# Tuning a nanobody against a Knr4/Smi1-like protein

The starting design is a nanobody of 113 residues, and it has no dependable modeled position on its target, a Knr4/Smi1-like domain-containing protein from Mycobacteriaceae. All structures here are computer models, and all binding outcomes are predicted from them rather than measured.

Target sequence: MAVIESAARLFELLSAGGDEFTRYLRPGLSTQRMEDLLGRAGLPQPPPDVCEFYGAFNLVPGYQYELDQPSFYGIYWLLSFEDALAEWDYRRSNDYAEPPWQDAFPFLQEDGNVFLVETEADENGNHRVINDFLGDIPTATFSNLATMFDTFTEWLSSGALPAGHGRVPGYYEGDQQHVYEIAARLNPGIPYWEELLSQQRDTI

Starting nanobody: QVQLQESGGGLVQPGGSLRLSCAASGTILSENIMGWYRQAPGKERELVASIILEGLKMYAESVEGRFTISRDNVKNTLYLQMNSLKPEDTAMYYCRDITTDSWGQGTQVTVSS

The two are predicted to dock like this:
Amino acid sequence: MAVIESAARLFELLSAGGDEFTRYLRPGLSTQRMEDLLGRAGLPQPPPDVCEFYGAFNLVPGYQYELDQPSFYGIYWLLSFEDALAEWDYRRSNDYAEPPWQDAFPFLQEDGNVFLVETEADENGNHRVINDFLGDIPTATFSNLATMFDTFTEWLSSGALPAGHGRVPGYYEGDQQHVYEIAARLNPGIPYWEELLSQQRDTI
Amino acid sequence: QVQLQESGGGLVQPGGSLRLSCAASGTILSENIMGWYRQAPGKERELVASIILEGLKMYAESVEGRFTISRDNVKNTLYLQMNSLKPEDTAMYYCRDITTDSWGQGTQVTVSS
Repeated sequence: MAVIESAARLFELLSAGGDEFTRYLRPGLSTQRMEDLLGRAGLPQPPPDVCEFYGAFNLVPGYQYELDQPSFYGIYWLLSFEDALAEWDYRRSNDYAEPPWQDAFPFLQEDGNVFLVETEADENGNHRVINDFLGDIPTATFSNLATMFDTFTEWLSSGALPAGHGRVPGYYEGDQQHVYEIAARLNPGIPYWEELLSQQRDTI
Repeated sequence: QVQLQESGGGLVQPGGSLRLSCAASGTILSENIMGWYRQAPGKERELVASIILEGLKMYAESVEGRFTISRDNVKNTLYLQMNSLKPEDTAMYYCRDITTDSWGQGTQVTVSS
């Protein structure tokens, strides 16, 4: 549905640009296969958007160790379902993250930074995407997975951010105002981007 | 309304080849994510190959190098070229428009000596 279409657009854009990541894309898992994996790990049902995504797409588990550079803006690894479940189990079992973030589903990861999908929907039915950077307060960053993928696609296609390597969003030397404007427009109800825009105007 | 009709299944010897076709109406294949699924007796339906928009193709590990998904945008038809067929490939094969969640009726492929 919306998340599948949004992800597909991004993956096609990355493929057209020759991004190595796309060599590791695999067809999604059946519902029964996902249920079997969850059952063996003793894990609950993931958010609906996550199940939708992995129903259409997966990745070779461990592919990140075969690449020289991360795909998404140079630092993020989109996790295979298997790798995401291992990370989710770890976070839940060891009390690694504080509640409620220990229950949120890890979707993108690099070093000490992870993007989580909230298990519970907000009042609009959105399972928000939360940036959990170690040492900082976890911050809602995208309204849902579909708007996250749409944001990435527009950042790339508009030229506001180049296809990046080894960079965290917000650190790029591109047009930061344009980056924040796109994200704010595509993620209504997420104050993070408007706060960044406000700070940037104040420095002029 | 989306309608998908598979054809091209049949009985083939191990090592043989088949080409499946899926004629589509009510949708434009080049705008959607399309896939071929299969279901063997007593097993769950699995995604075998998919194609996104203009050409990104994905394959299950079990068929990579042997199967090729493609489409003809003029005929609005999806294809699955199956080479080096094995008895394990025996299944009912389904065309799916993943974007709209629409299914064909299926075509049987049987690989037997």

Residues are numbered sequentially along each chain, not by an antibody scheme. Every change is made in the nanobody, and each variant is compared with the parent sequence, meaning the best design up to that point.

## 1. Y59S

Q: Y59 lies in CDR2 and has no known partners while the starting placement is uncertain. What happens when its aromatic ring gives way to a small serine?

A: Predicted binding is essentially unchanged, and the parent sequence stays. S59 only grazes target R26 and P27, which suggests a position at the rim of the interface.

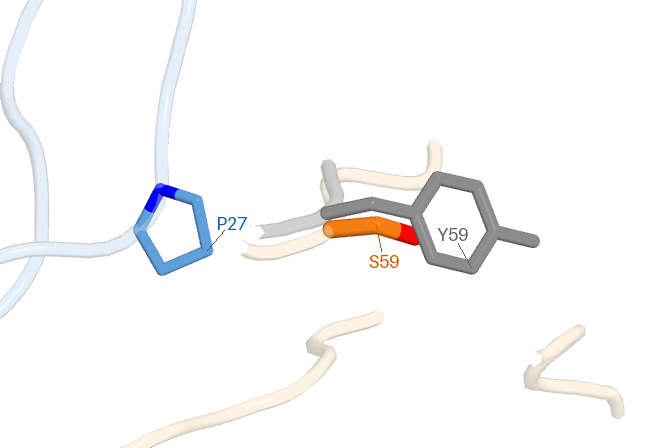
Y59S is shown with target P27, with the old side chain in gray, the new one in orange and the target in blue, as in all the close-ups. Throughout, dashed lines are the polar contacts of just the one model drawn; some don't hold up in repeat predictions, and the text doesn't count them.

## 2. I52F

Q: I52, also in CDR2, likewise has no established contacts. How does the larger, aromatic phenylalanine fare here?

A: Predicted affinity decreases, so the change is dropped. The variant still cannot be placed reliably, and no contacts are available to explain the result.

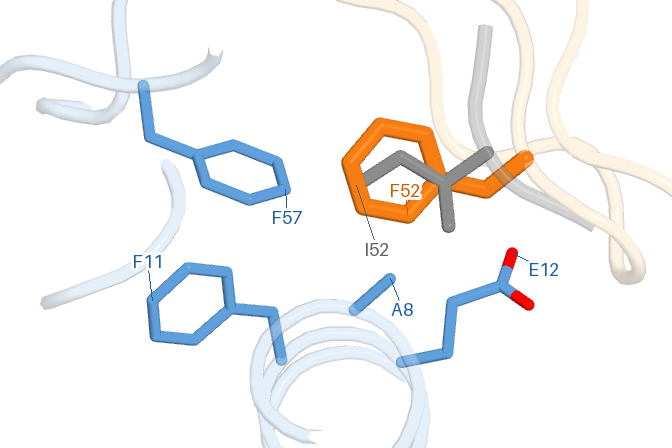
I52F is shown with target A8, F11, E12 and F57.

## 3. L53I

Q: The next CDR2 residue, L53, has no assigned partners either. Isoleucine is the same size but branches closer to the backbone; does that matter?

A: The variant is inferior by the score and is set aside. Its placement remains uncertain, so the cause is unknown.

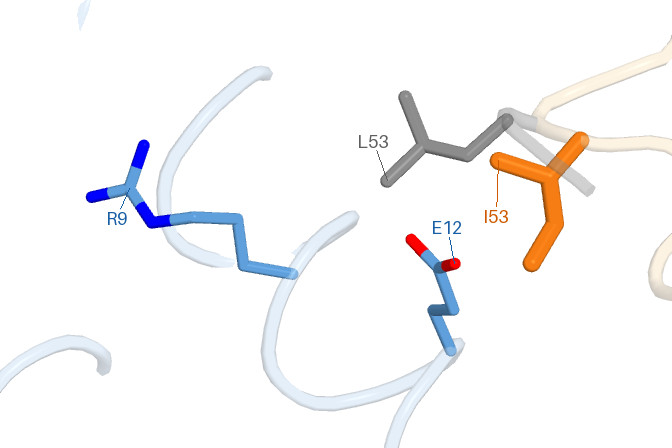
L53I is shown with target R9 and E12.

## 4. I52Y

Q: The contacts of I52 are still undefined. What does tyrosine, an aromatic ring with a polar tip, do in its place?

A: It is predicted to weaken binding, and I52 stays. Again no trustworthy arrangement emerges. Both aromatics have done worse than isoleucine, a tentative sign that a large ring does not suit this position.

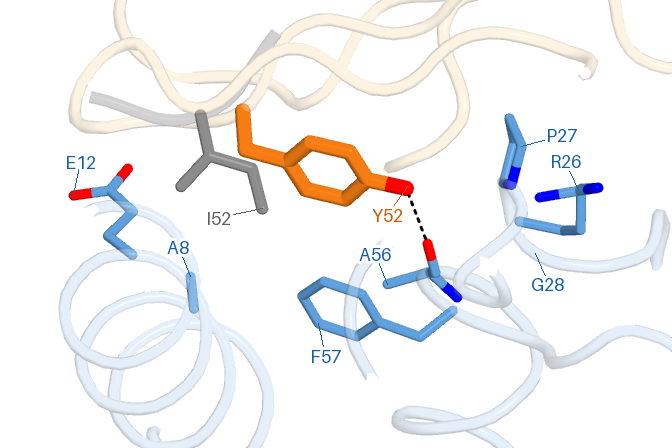
I52Y is shown with target A8, E12, R26, P27, G28, A56 and F57.

## 5. I52L

Q: Leucine keeps the size and nonpolar character of the still unplaced I52 but moves the branch one carbon outward. What follows?

A: Predicted affinity increases, and this variant becomes the parent sequence. The nanobody now has a defined position, with L52 resting against A8 and E12 of the target's first helix and F57 on a target strand.

A methyl group, the carbon stem of a glutamate and a phenyl ring together offer a largely nonpolar surface. Since leucine and isoleucine are isomers, the gain probably comes from shape, either a closer fit or a more favorable loop conformation.

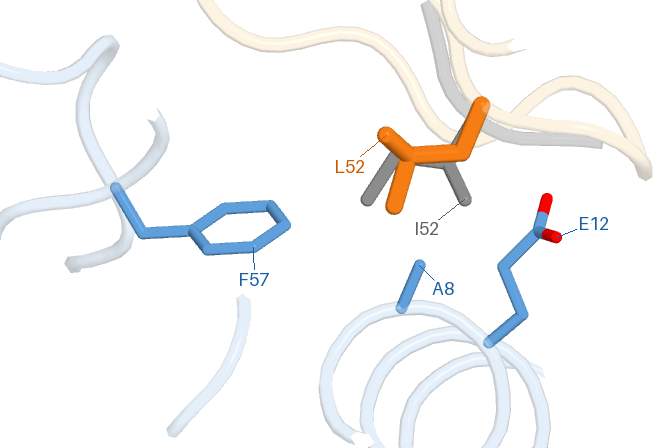
I52L is shown with target A8, E12 and F57.

## 6. M58L

Q: M58 in CDR2 lies against target L25, R26, P27 and F57, all in strands. What is the effect of exchanging this flexible chain for a branched leucine?

A: Predicted binding is improved, and M58L joins I52L in the parent sequence. L58 meets the same four target residues, so new partners do not explain the gain. Leucine may fill this mostly hydrophobic patch more snugly, and it has less flexibility to lose on binding.

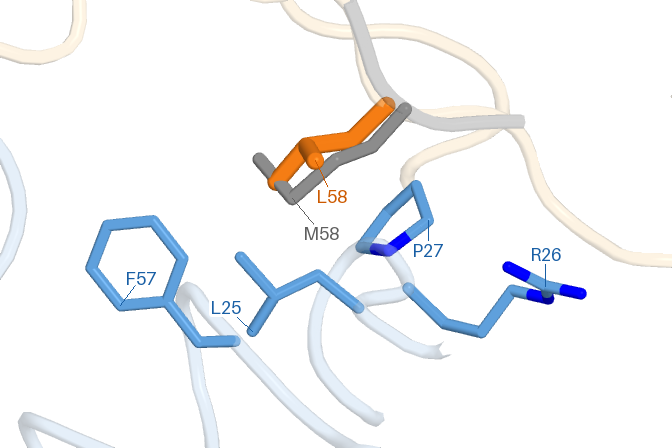
M58L is shown with target L25, R26, P27 and F57.

## 7. L52K

Q: L52 contacts target A8, E12 and F57. How does a positively charged lysine behave beside that glutamate and its nonpolar neighbors?

A: Predicted affinity decreases sharply, and L52 is kept. The model no longer settles on a position for the nanobody. Lysine probably fits the nonpolar surface poorly and is costly to shield from water, so a nearby opposite charge is not enough to recommend it.

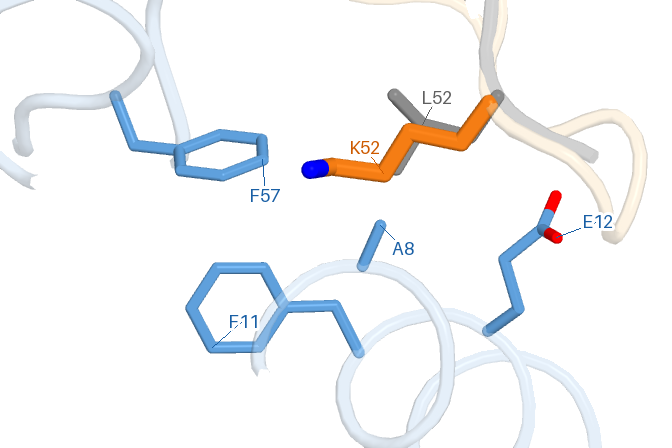
L52K is shown with target A8, F11, E12 and F57, with the variant laid onto the earlier design's pose.

## 8. L53Y/I98V

Q: L53 forms a backbone hydrogen bond to target E12, while I98 in CDR3 brushes target M1 and I4. What comes of enlarging the first and trimming the second?

A: The pair is predicted to weaken binding and is not carried forward. Y53 leans on target E5 and A8 but lacks the hydrogen bond, and V98 retains only a faint touch on target M1. In CDR1, nanobody I33 loses contact with target I4. These losses may outweigh the tyrosine's new contacts, though neither change can be blamed alone.

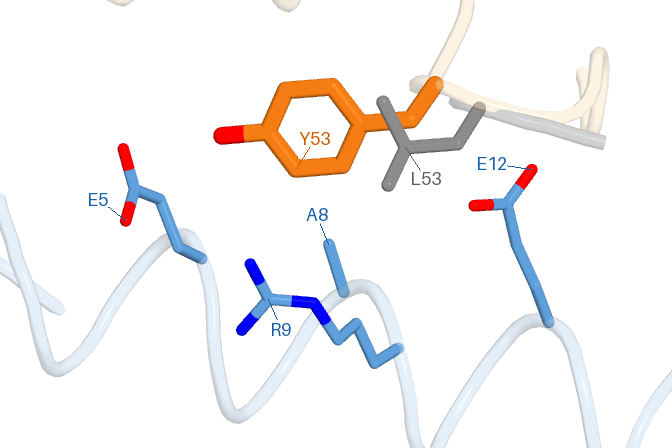
L53Y is shown with target E5, A8, R9 and E12.

## 9. G55P/Y59F

Q: G55 in CDR2 hydrogen-bonds to target E12 through its backbone, and Y59 skims target R26 and P27. What happens with proline at 55 and phenylalanine at 59?

A: Predicted binding is greatly reduced, so the parent sequence stands. P55 loses the hydrogen bond and hardly reaches target E12, and nanobody L56 no longer rests against that glutamate. F59 makes the same light contacts as tyrosine did.

Proline is the likelier cause, although it is not tested alone. It has no backbone NH to donate, and it cannot adopt many of the turn conformations open to glycine.

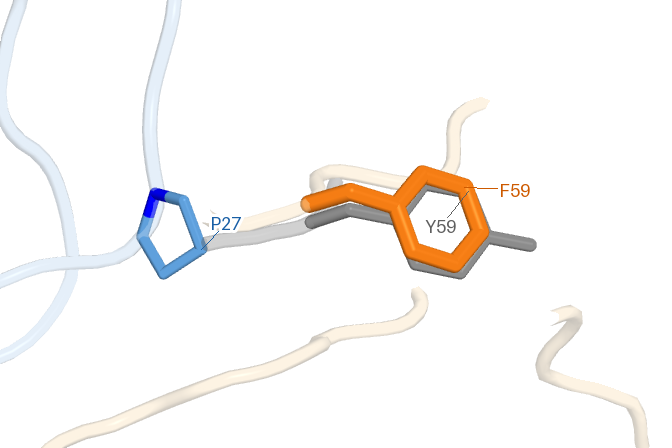
Y59F is shown with target P27.

## 10. L53I/E54R

Q: L53 and E54 both make backbone hydrogen bonds to target E12, and E54 also lies against it. What do an isomer swap at 53 and a charge reversal at 54 produce?

A: Predicted binding is about the same, and neither change is adopted. I53 and R54 preserve all those interactions, while nanobody I33 loses contact with target A8. Arginine forms no salt bridge to the glutamate.

This stretch seems to hold target E12 mainly through its main chain. However, L53I alone was unfavorable in the starting design, so the two changes could be offsetting each other.

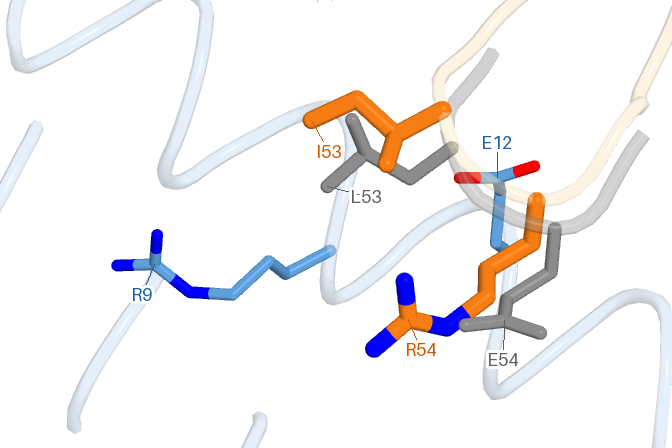
E54R and L53I are shown with target R9 and E12.

## 11. L52Q

Q: Glutamine is close to leucine in size, and it is polar but uncharged. How does it do in place of L52, against target A8, E12 and F57?

A: The variant is far inferior by the score and is discarded. As with lysine, the nanobody's placement becomes unreliable. The problem therefore seems to go beyond charge, with this spot favoring a nonpolar side chain.

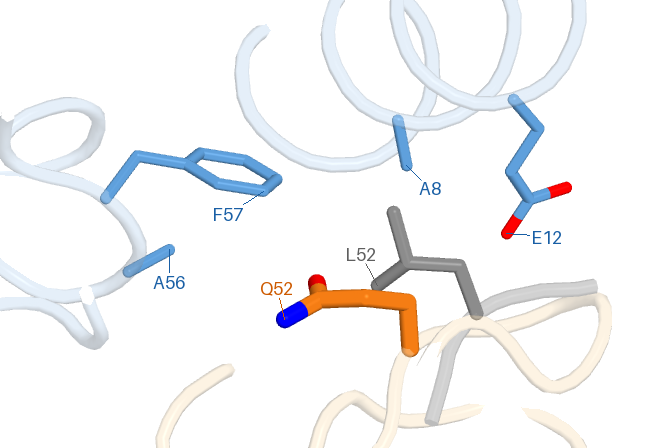
L52Q is shown with target A8, E12, A56 and F57.

## 12. T99K

Q: T99 in CDR3 makes only glancing contact with target M1 and E5. What does a long, positively charged lysine do here?

A: It is predicted to strengthen binding, and T99K enters the parent sequence. K99 lies along target I4 and E5 and forms a salt bridge with E5. Unlike position 52, this site probably lets lysine reach a glutamate while its charge stays near water.

Other contacts shift too. Nanobody E44, in the framework, gains a hydrogen bond to target S30, and nanobody I98 settles against target A56, while nanobody I33 leaves target I4 and A8. The salt bridge may thus be only part of the explanation.

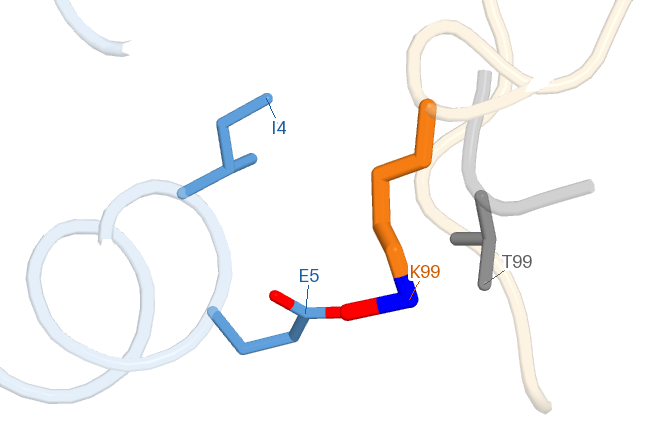
T99K is shown with target I4 and E5, with the old binder laid onto the new pose.

## 13. L52G/L56V

Q: L52 touches target A8, E12 and F57. L56, also in CDR2, lies against target F11, E12 and S15 and makes a backbone hydrogen bond to E12. What if both leucines shrink?

A: Predicted affinity decreases steeply, and both leucines are retained. The variant has no dependable placement. Glycine removes one side chain entirely and valine shortens the other, which probably strips away much of the packing against the helix. The share due to each change is unknown.

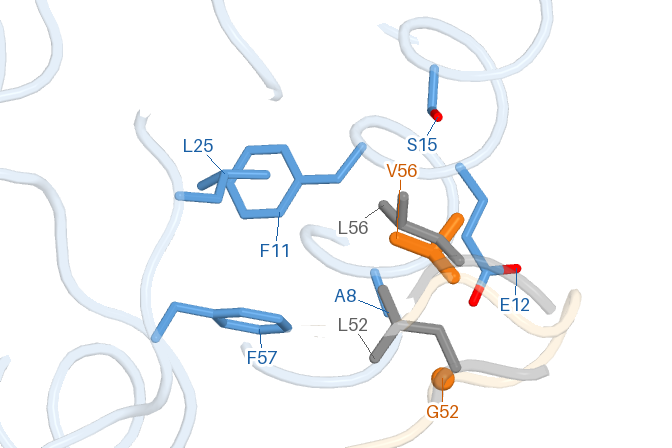
L56V and L52G are shown with target A8, F11, E12, S15, L25 and F57.

## 14. L53P/I98F

Q: L53 makes its backbone hydrogen bond to target E12, and I98 now rests on target A56. How do proline at 53 and phenylalanine at 98 fare together?

A: The variant is superior by the score and becomes the parent sequence. P53 gives up the hydrogen bond and only grazes target E12, while F98 keeps the contact with target A56. Nanobody I33 returns to target I4 and A8, and nanobody E44 now also presses against target S30. Nanobody K99 loses its contacts with target I4 and E5, including the salt bridge.

Proline may stiffen CDR2 in a useful shape, or the larger ring may seat CDR3 better; the pair does not separate these ideas. Evidently, neither lost polar bond is essential in this model.

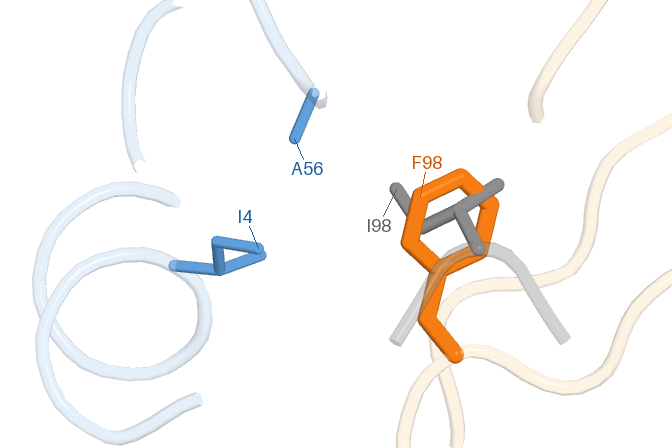
I98F is shown with target I4 and A56.

## 15. L52F

Q: L52 still sits against target A8, E12 and F57. What does phenylalanine do here, now that the surrounding sequence has changed?

A: Predicted binding is strongly reduced, and leucine remains. F52 keeps all three partners and adds target F11, but nanobody I33 loses target I4, and nanobody E44 loses its close packing with target S30. The ring may be too bulky to let the rest of the nanobody seat properly, consistent with the earlier aromatics here. An extra local contact need not make a better interface.

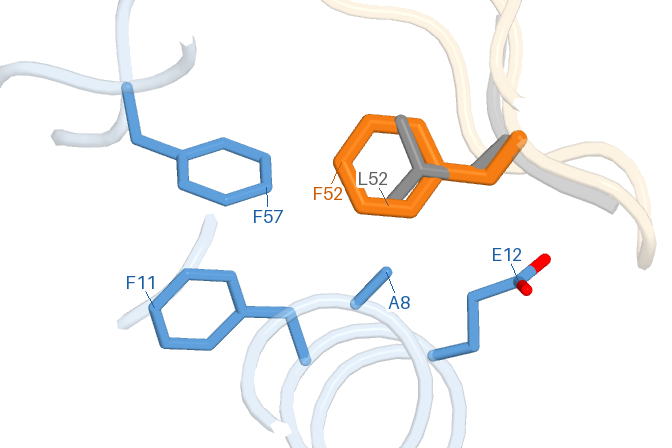
L52F is shown with target A8, F11, E12 and F57.

## The resulting design

The best design overall is variant 14, carrying I52L/L53P/M58L/I98F/T99K. Its predicted binding is far better than that of the start, and its interface is modeled with confidence.

Final nanobody: QVQLQESGGGLVQPGGSLRLSCAASGTILSENIMGWYRQAPGKERELVASILPEGLKLYAESVEGRFTISRDNVKNTLYLQMNSLKPEDTAMYYCRDFKTDSWGQGTQVTVSS

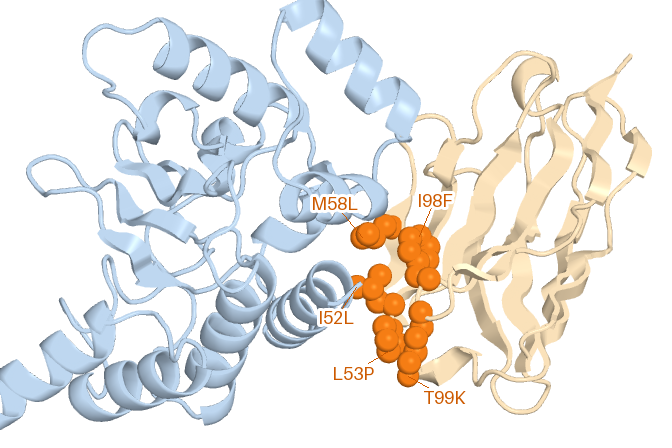
The whole final complex is shown with the target in pale blue, the binder in pale orange and the side chains that differ from the start as orange spheres.

## What this target wants from a binder

The predictions favor a CDR2 that lays medium-sized aliphatic side chains across the target's first helix and neighboring strands. Leucine is the clear preference at nanobody position 52, against target A8, E12 and F57. It also beats methionine at 58, against target L25, R26, P27 and F57. Nanobody L56 covers target F11, E12 and S15, and the backbone of nanobody residues 54 to 56 hydrogen-bonds to target E12.

Around this core, nanobody I33 meets target I4 and A8, and nanobody F98 meets target A56. The framework contributes through L47 on target P27, E44 beside target S30, Q32 and R33, and E64 in a salt bridge with target R26, though none of these three was varied. P53 and F98 are favored as a pair. Lysine at 99 helped when introduced, but its salt bridge is absent from the final model.

The predictions argue against aromatic, polar or charged residues at nanobody position 52, and against shrinking 52 and 56 together. They also point to keeping glycine at 55 and avoiding proline there, although that evidence comes from a double change.